Researcher: Which surface of the target does the binder cover?

Modeller: The target is a PglD N-terminal domain-containing protein from Bacteroidota. The 81-residue minibinder lies along one of its exposed strands and spreads over the neighbouring loops. All structures and outcomes here are computed, and none is confirmed by experiment.

Researcher: The target sequence is MEGKKKYLLLGSGGHARVLADLAGKLNATIEHVFADDRAYEVAFEPDLPLIIAIGNNIIRKRIVESIKHEMPVLIHPSAQIAADVELGEGTVILANAVIQAGARIGKHCLINANVVIDHEVQVGDFVNIYPNVYIGGAASISNETTIEPGTIIPRMTTI

The starting binder is MRYDVFASAGRLPLTGTYLLTVFIREADPADPARRDRRSYTFGFATEELRNRARALVDEYPDADDAEVAELLELVRRIRYE

Folding the sequences together gives this model.
Amino acid sequence: MEGKKKYLLLGSGGHARVLADLAGKLNATIEHVFADDRAYEVAFEPDLPLIIAIGNNIIRKRIVESIKHEMPVLIHPSAQIAADVELGEGTVILANAVIQAGARIGKHCLINANVVIDHEVQVGDFVNIYPNVYIGGAASISNETTIEPGTIIPRMTTI
Amino acid sequence: MRYDVFASAGRLPLTGTYLLTVFIREADPADPARRDRRSYTFGFATEELRNRARALVDEYPDADDAEVAELLELVRRIRYE
């Protein structure tokens, strides 16, 4: 019998509810919740991976700097990800996202629902891409960028 | 700094993409609870390519920063085959 994946979770807001739901869809359990960074304990279950459920990317970056647990990539089962994609630790990819060939996404990004990242796009670290965004081929998205819902980024654009 | 390096294999349910996650952990940390660690996840078109990447990682079970960088570049190149 396959053992269920066990995670710790940091966060208590709406994003925490979204990521807890995702963990359930991945047939995983949340063993403990740290309500915020002040509750975080580096020595608590140090071998379990920790989900960083902090929606604001600037705040998430600050908090991640003190985290010593492994921080997993989480991918919604409905996401479509091409074979030659690279994903950095802590990056979360939500429902119906499409990541095309050659894309490279940094660490601790949020790729929200129904986002399309076209071929050979480079996304930096701590980027929030809100729902229904399209990013054209070979575009580059700088670290710590937030892209509002429904935005269309043309091919080969640097932002 | 010296790192323990290892990998874990997976596969995405919808697309069937083969995954490899490379873990890089501080070797012999003064405080194990404060061990530096990071990871990278790579997608591969075939199980053969993923397994070649895993074999390559197995050749770097103990590495410094330069060797980690070399390993990651080598893993990235496997995806072109």
């Amino acid at each position: 019998m396959e053992g269920k994946k066990k995670y710790l979770l940091l966060g208590s807001g709406g994003h925490a509810r979204v990521l807890a739901d995702l963990a359930g869809k991945l047939n995983a359990t949340i063993e403990h919740v740290f309500a915020d960074d002040r509750a975080y304990e580096v020595a608590f279950e140090p071998d379990l991976p920790l989900i960083i459920a902090i929606g604001n990317n600037i705040i998430r970056k600050r908090i991640v700097e003190s985290i010593k647990h492994e921080m997993p990539v989480l991918i919604h089962p409905s996401a479509q990800i091409a074979a030659d994609v690279e994903l950095g630790e802590g990056t979360v990819i939500l429902a119906n996202a499409v990541i095309q060939a050659g894309a490279r996404i940094g660490k601790h990004c949020l790729i929200n629902a129904n986002v399309v990242i076209d071929h050979e796009v480079q996304v930096g670290d701590f980027v929030n891409i809100y729902p229904n965004v399209y990013i054209g081929g070979a575009a580059s998205i700088s670290n710590e960028t937030t892209i509002e819902p429904g935005t269309i980024i043309p091919r080969m654009t640097t932002i | 700094m010296r790192y323990d390096v290892f990998a874990s294999a997976g596969r995405l349910p919808l697309t069937g993409t083969y995954l490899l996650t490379v873990f890089i952990r501080e070797a012999d940390p003064a405080d194990p609870a404060r061990r530096d660690r990071r990871s990278y996840t790579f997608g591969f078109a075939t199980e053969e390519l993923r397994n070649r990447a895993r074999a390559l990682v197995d050749e770097y079970p103990d590495a410094d920063d330069a060797e980690v960088a070399e390993l990651l570049e080598l893993v990235r190149r496997i995806r072109y085959e």

How do they fit together?

Modeller: S39, T41 and G43 in the binder's third strand form backbone hydrogen bonds with target E89, L87 and V85. Binder residues L12 to T15 cover the target loop from I75 to I81. Binder R25 and R37 form salt bridges with target E70, as do binder D36 with target K68 and binder R76 with target E86. Each mutant is built on the best design so far, the incumbent, and compared with it.

Researcher: What does R35A do?

Modeller: It ranks lower. This loop arginine only grazes target K68, and alanine makes no lasting contact. Binder A33 gains a backbone hydrogen bond to K68 while binder T15 loses its bond to target I81, so the cost may be indirect.

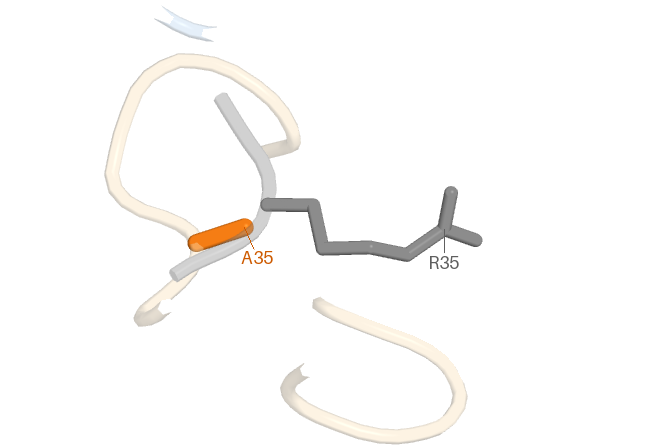
R35A, with the old side chain gray and the new one orange; target residues, blue in other close-ups, are too distant to appear. In every panel, a dashed line is a polar contact in that particular model; the text goes by what most predictions agree on, which may be fewer bonds.

Researcher: And E26R?

Modeller: Predicted binding is reduced. Neither side chain at this second-strand position steadily touches the target, so the contacts do not explain the result.

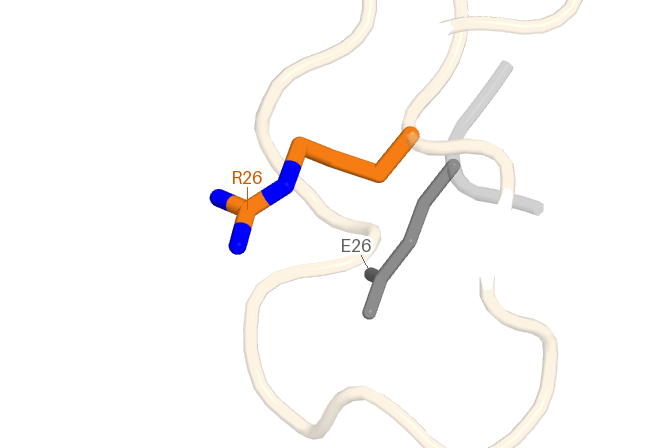
E26R, with no target residue near enough to draw.

Researcher: How does R25K fare?

Modeller: It is predicted to bind worse. Arginine reaches from the second strand to target E70, whereas the lysine mutant has no reliable placement. The charge is retained, so arginine's reach or its forked hydrogen-bonding group may matter.

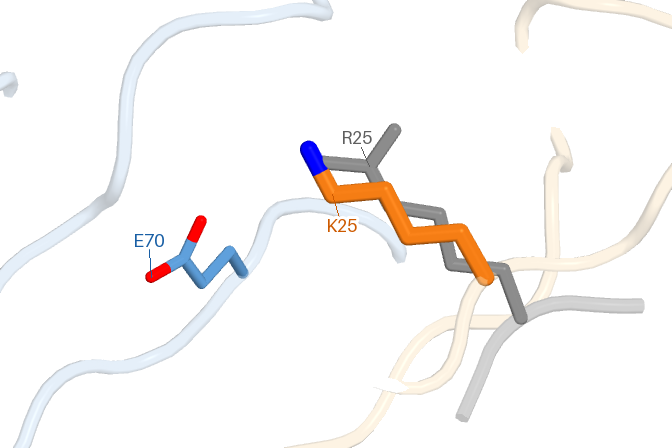
R25K beside target E70.

Researcher: What about S39R?

Modeller: It ranks far lower. The serine's backbone bonds to target E89, and with arginine the binder's position becomes uncertain. A long side chain may crowd this end of the strand pairing.

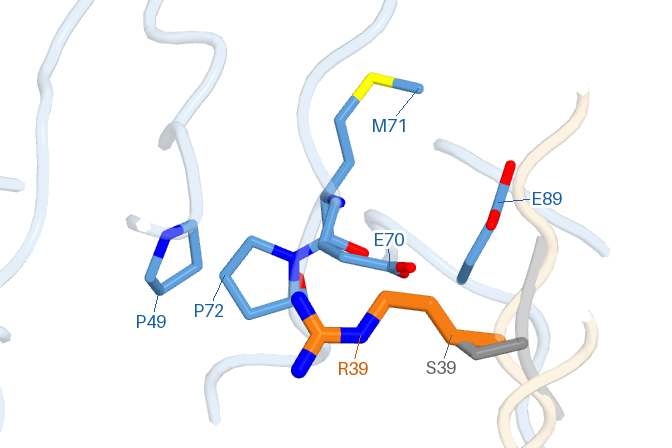
S39R laid onto the earlier pose, with target P49, E70, M71, P72 and E89.

Researcher: What happens with A33M?

Modeller: The predicted effect is negative. The loop alanine rests against target V42 and A43, but methionine keeps only A43, suggesting that the extra length fits this patch poorly.

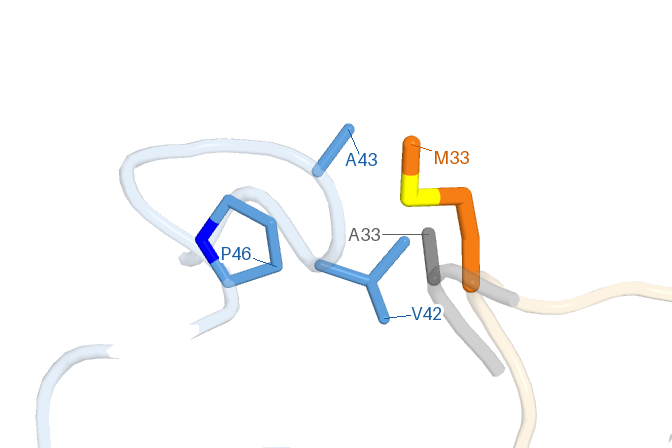
A33M with target V42, A43 and P46.

Researcher: And T17N?

Modeller: It is predicted to diminish binding sharply. This second-strand threonine hydrogen-bonds to the backbone of target I81, and the mutant yields no dependable complex. Asparagine is also polar, but its amide may be unable to reproduce the hydroxyl's geometry.

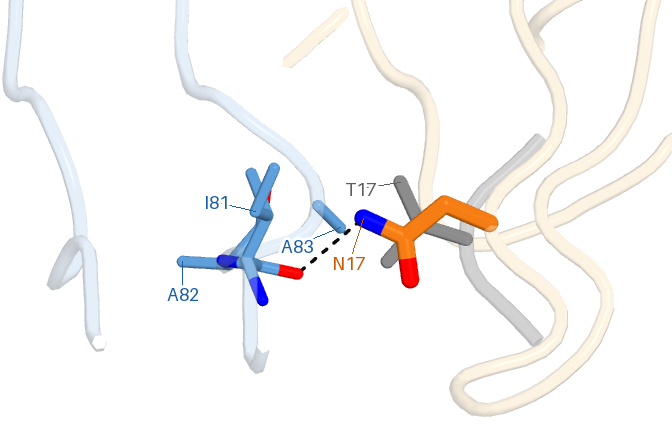
T17N with target I81, A82 and A83.

Researcher: What does F42W do?

Modeller: Predicted binding is essentially unchanged. Either ring lies against target E86 from the third strand. Binder L14 loses contact with target Q80, and binder R79 its hydrogen bond to target V85, with little net effect. The starting design remains the incumbent.

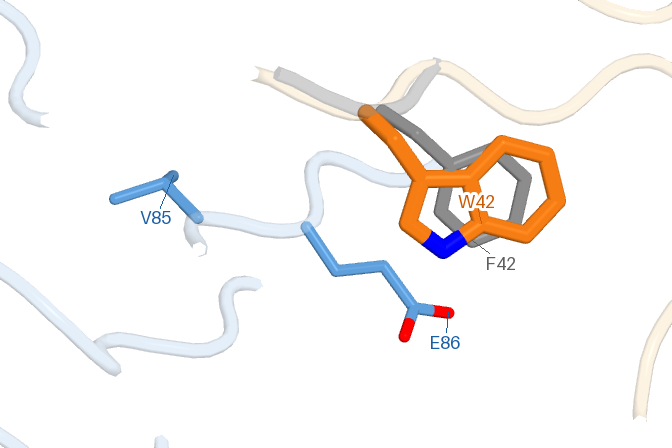
F42W with target V85 and E86.

Researcher: How about Y40L?

Modeller: It ranks higher and becomes the incumbent. Tyrosine only brushes target E86 and L87, while leucine settles against E86. The smaller, branched side chain probably fits better beside the paired strands, where a glutamate's methylene groups can offer nonpolar surface.

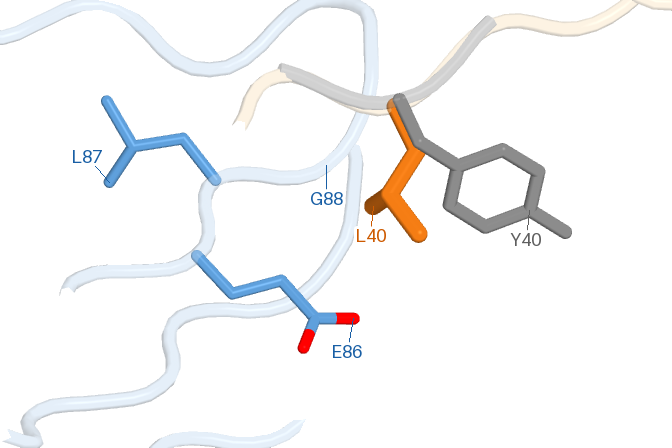
Y40L with target E86, L87 and G88.

Researcher: What comes of R35N/D36Q/R76N?

Modeller: Predicted binding is greatly reduced, and the binder cannot be placed with confidence. Besides changing loop residue R35, these replacements remove the charges that pair binder D36 with target K68 and binder R76, in the second helix, with target E86. Losing those salt bridges is a plausible cause, though no replacement is isolated.

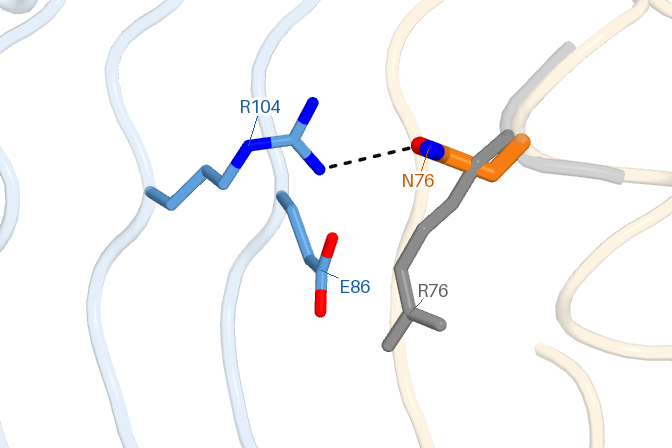
R76N with target E86 and R104.

Researcher: And R34H/R38N/S39Y?

Modeller: That mutant ranks far lower. In the incumbent, binder R34 leans on target K68, R38 skims target E89, and the S39 backbone bonds to E89. The mutant's arrangement is uncertain. Crowding at position 39 would agree with S39R, but the other replacements may contribute.

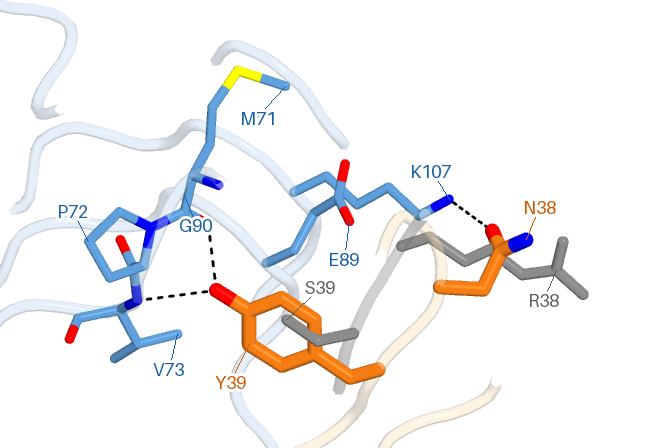
S39Y and R38N with target M71, P72, V73, E89, G90 and K107.

Researcher: What about R34N/L40M/F44L?

Modeller: It is predicted to bind worse. Binder N34 still meets target K68, and M40 still meets target E86. At third-strand position 44, leucine keeps a faint contact with target A83 and loses one with D84. Such similar contacts do not reveal which replacement is responsible.

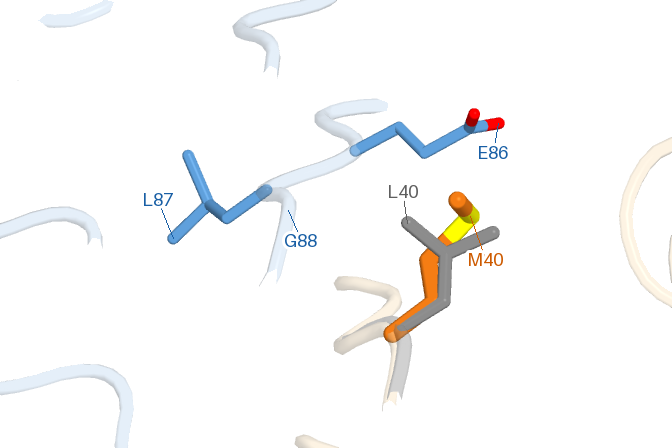
L40M with target E86, L87 and G88.

Researcher: What does R34H do alone?

Modeller: The predicted effect is negative. Histidine still touches target K68, but binder D36 loses its salt bridge to that lysine, and binder R79 its bond to target V85. Arginine may help arrange the loop around K68. The drop is smaller than with R34H/R38N/S39Y, suggesting that the strand replacements add to the cost there.

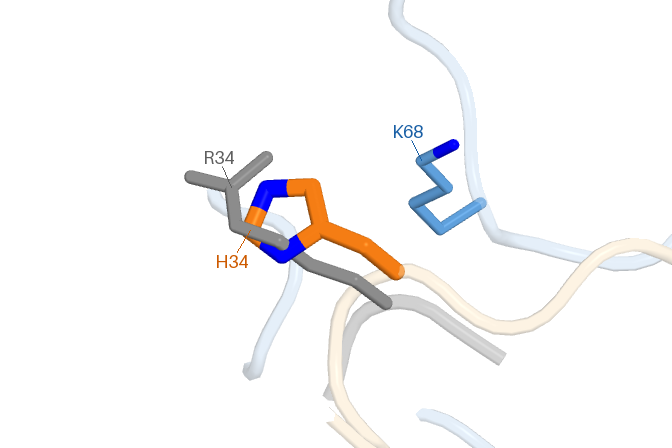
R34H beside target K68.

Researcher: And A45G?

Modeller: It ranks about the same and is not kept. Both loop residues make only glancing contact with target A83, so the methyl group seems to contribute little.

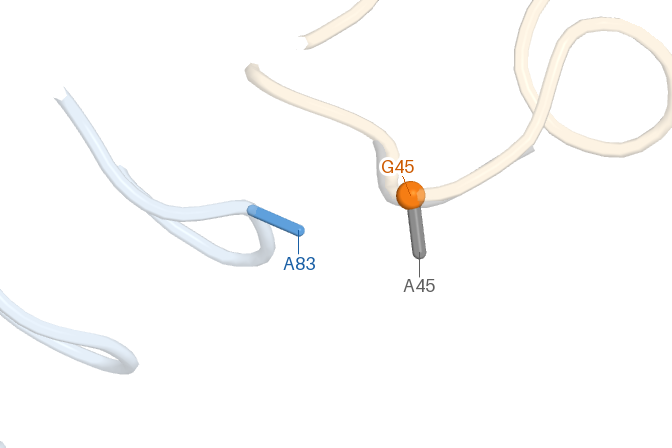
A45G beside target A83.

Researcher: How does R34I/R38L/G43D fare?

Modeller: It is predicted to bind far worse. It removes the binder arginines beside target K68 and E89 and replaces the glycine whose backbone pairs with target D84 and V85. No trustworthy pose emerges. An aspartate near target D84 and E86 could be repelled or crowded, but its share cannot be separated from the others.

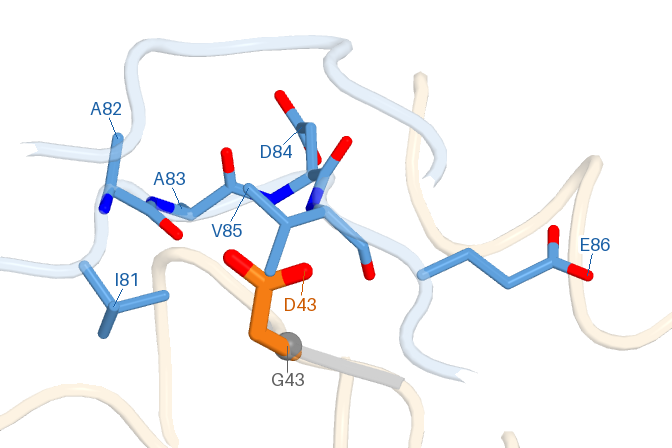
G43D laid onto the earlier pose, with target I81 through E86.

Researcher: What about G43A?

Modeller: It is predicted to boost binding and joins Y40L in the incumbent. Alanine keeps the backbone bonds to target D84 and V85 and adds packing against V85, probably by filling a small gap. That apparently outweighs the loss of hydrogen bonds from binder T15 and R79 to target I81 and V85, and of binder R37's contact with target H69.

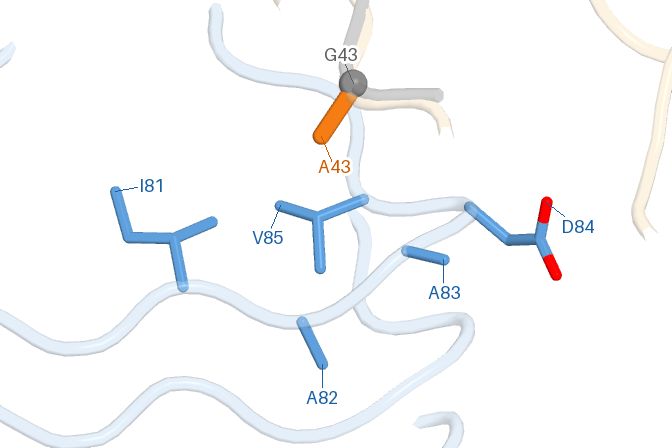
G43A with target I81 through V85.

Researcher: And T15S/F23R/P61A?

Modeller: Predicted binding is improved, and all three are kept. In the binder loop, S15 touches target Q80 as threonine does. In the second strand, R23 retains phenylalanine's packing against target E70 and adds a salt bridge to it, although it also approaches the positive target K5. Loop position 61 has no steady target contact either way. The new salt bridge is a plausible source of the gain, but no mutant isolates it.

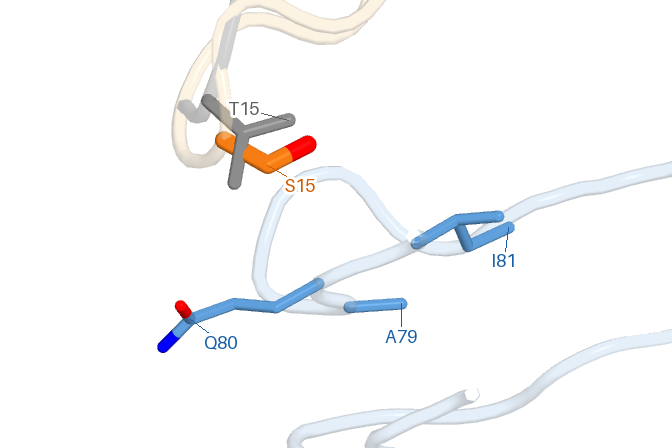
T15S with target A79, Q80 and I81.

Researcher: Which design is best overall?

Modeller: The one carrying T15S/F23R/Y40L/G43A/P61A, which ranks far higher than the start. Its sequence is MRYDVFASAGRLPLSGTYLLTVRIREADPADPARRDRRSLTFAFATEELRNRARALVDEYADADDAEVAELLELVRRIRYE

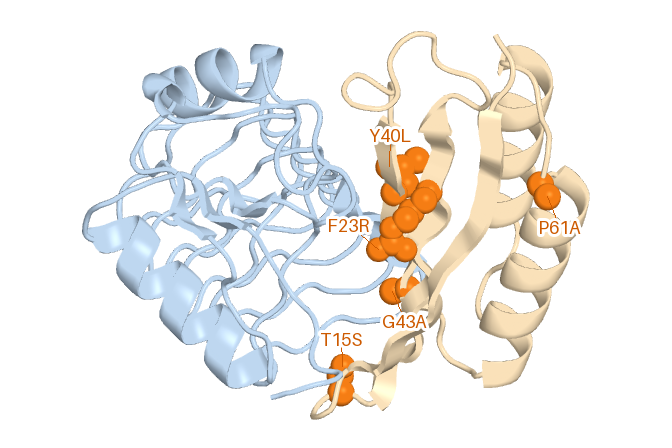
The final complex, with the target pale blue, the binder pale orange and side chains that differ from the start as orange spheres.

Researcher: So what does this target want from a binder?

Modeller: The predictions favor a strand whose backbone pairs with target D84 to E89 through binder positions 39, 41 and 43. Along it they favor a small serine at 39, alanine at 43 against target V85, and leucine at 40 and an aromatic ring at 42 against target E86. Beside it, binder residues 12 to 15 cover the target loop, and threonine at 17 bonds to the backbone of target I81.

They also favor complementary charges around this core: binder arginines at 25 and possibly 23 near target E70, aspartate at 36 for target K68, and arginine at 76 for target E86. The evidence for 23, 36 and 76 comes only from combined replacements.

They disfavor bulk at binder positions 33 and 39, asparagine at 17, lysine at 25, arginine at 26, loss of the loop arginines at 34 and 35, and possibly a negative charge at 43.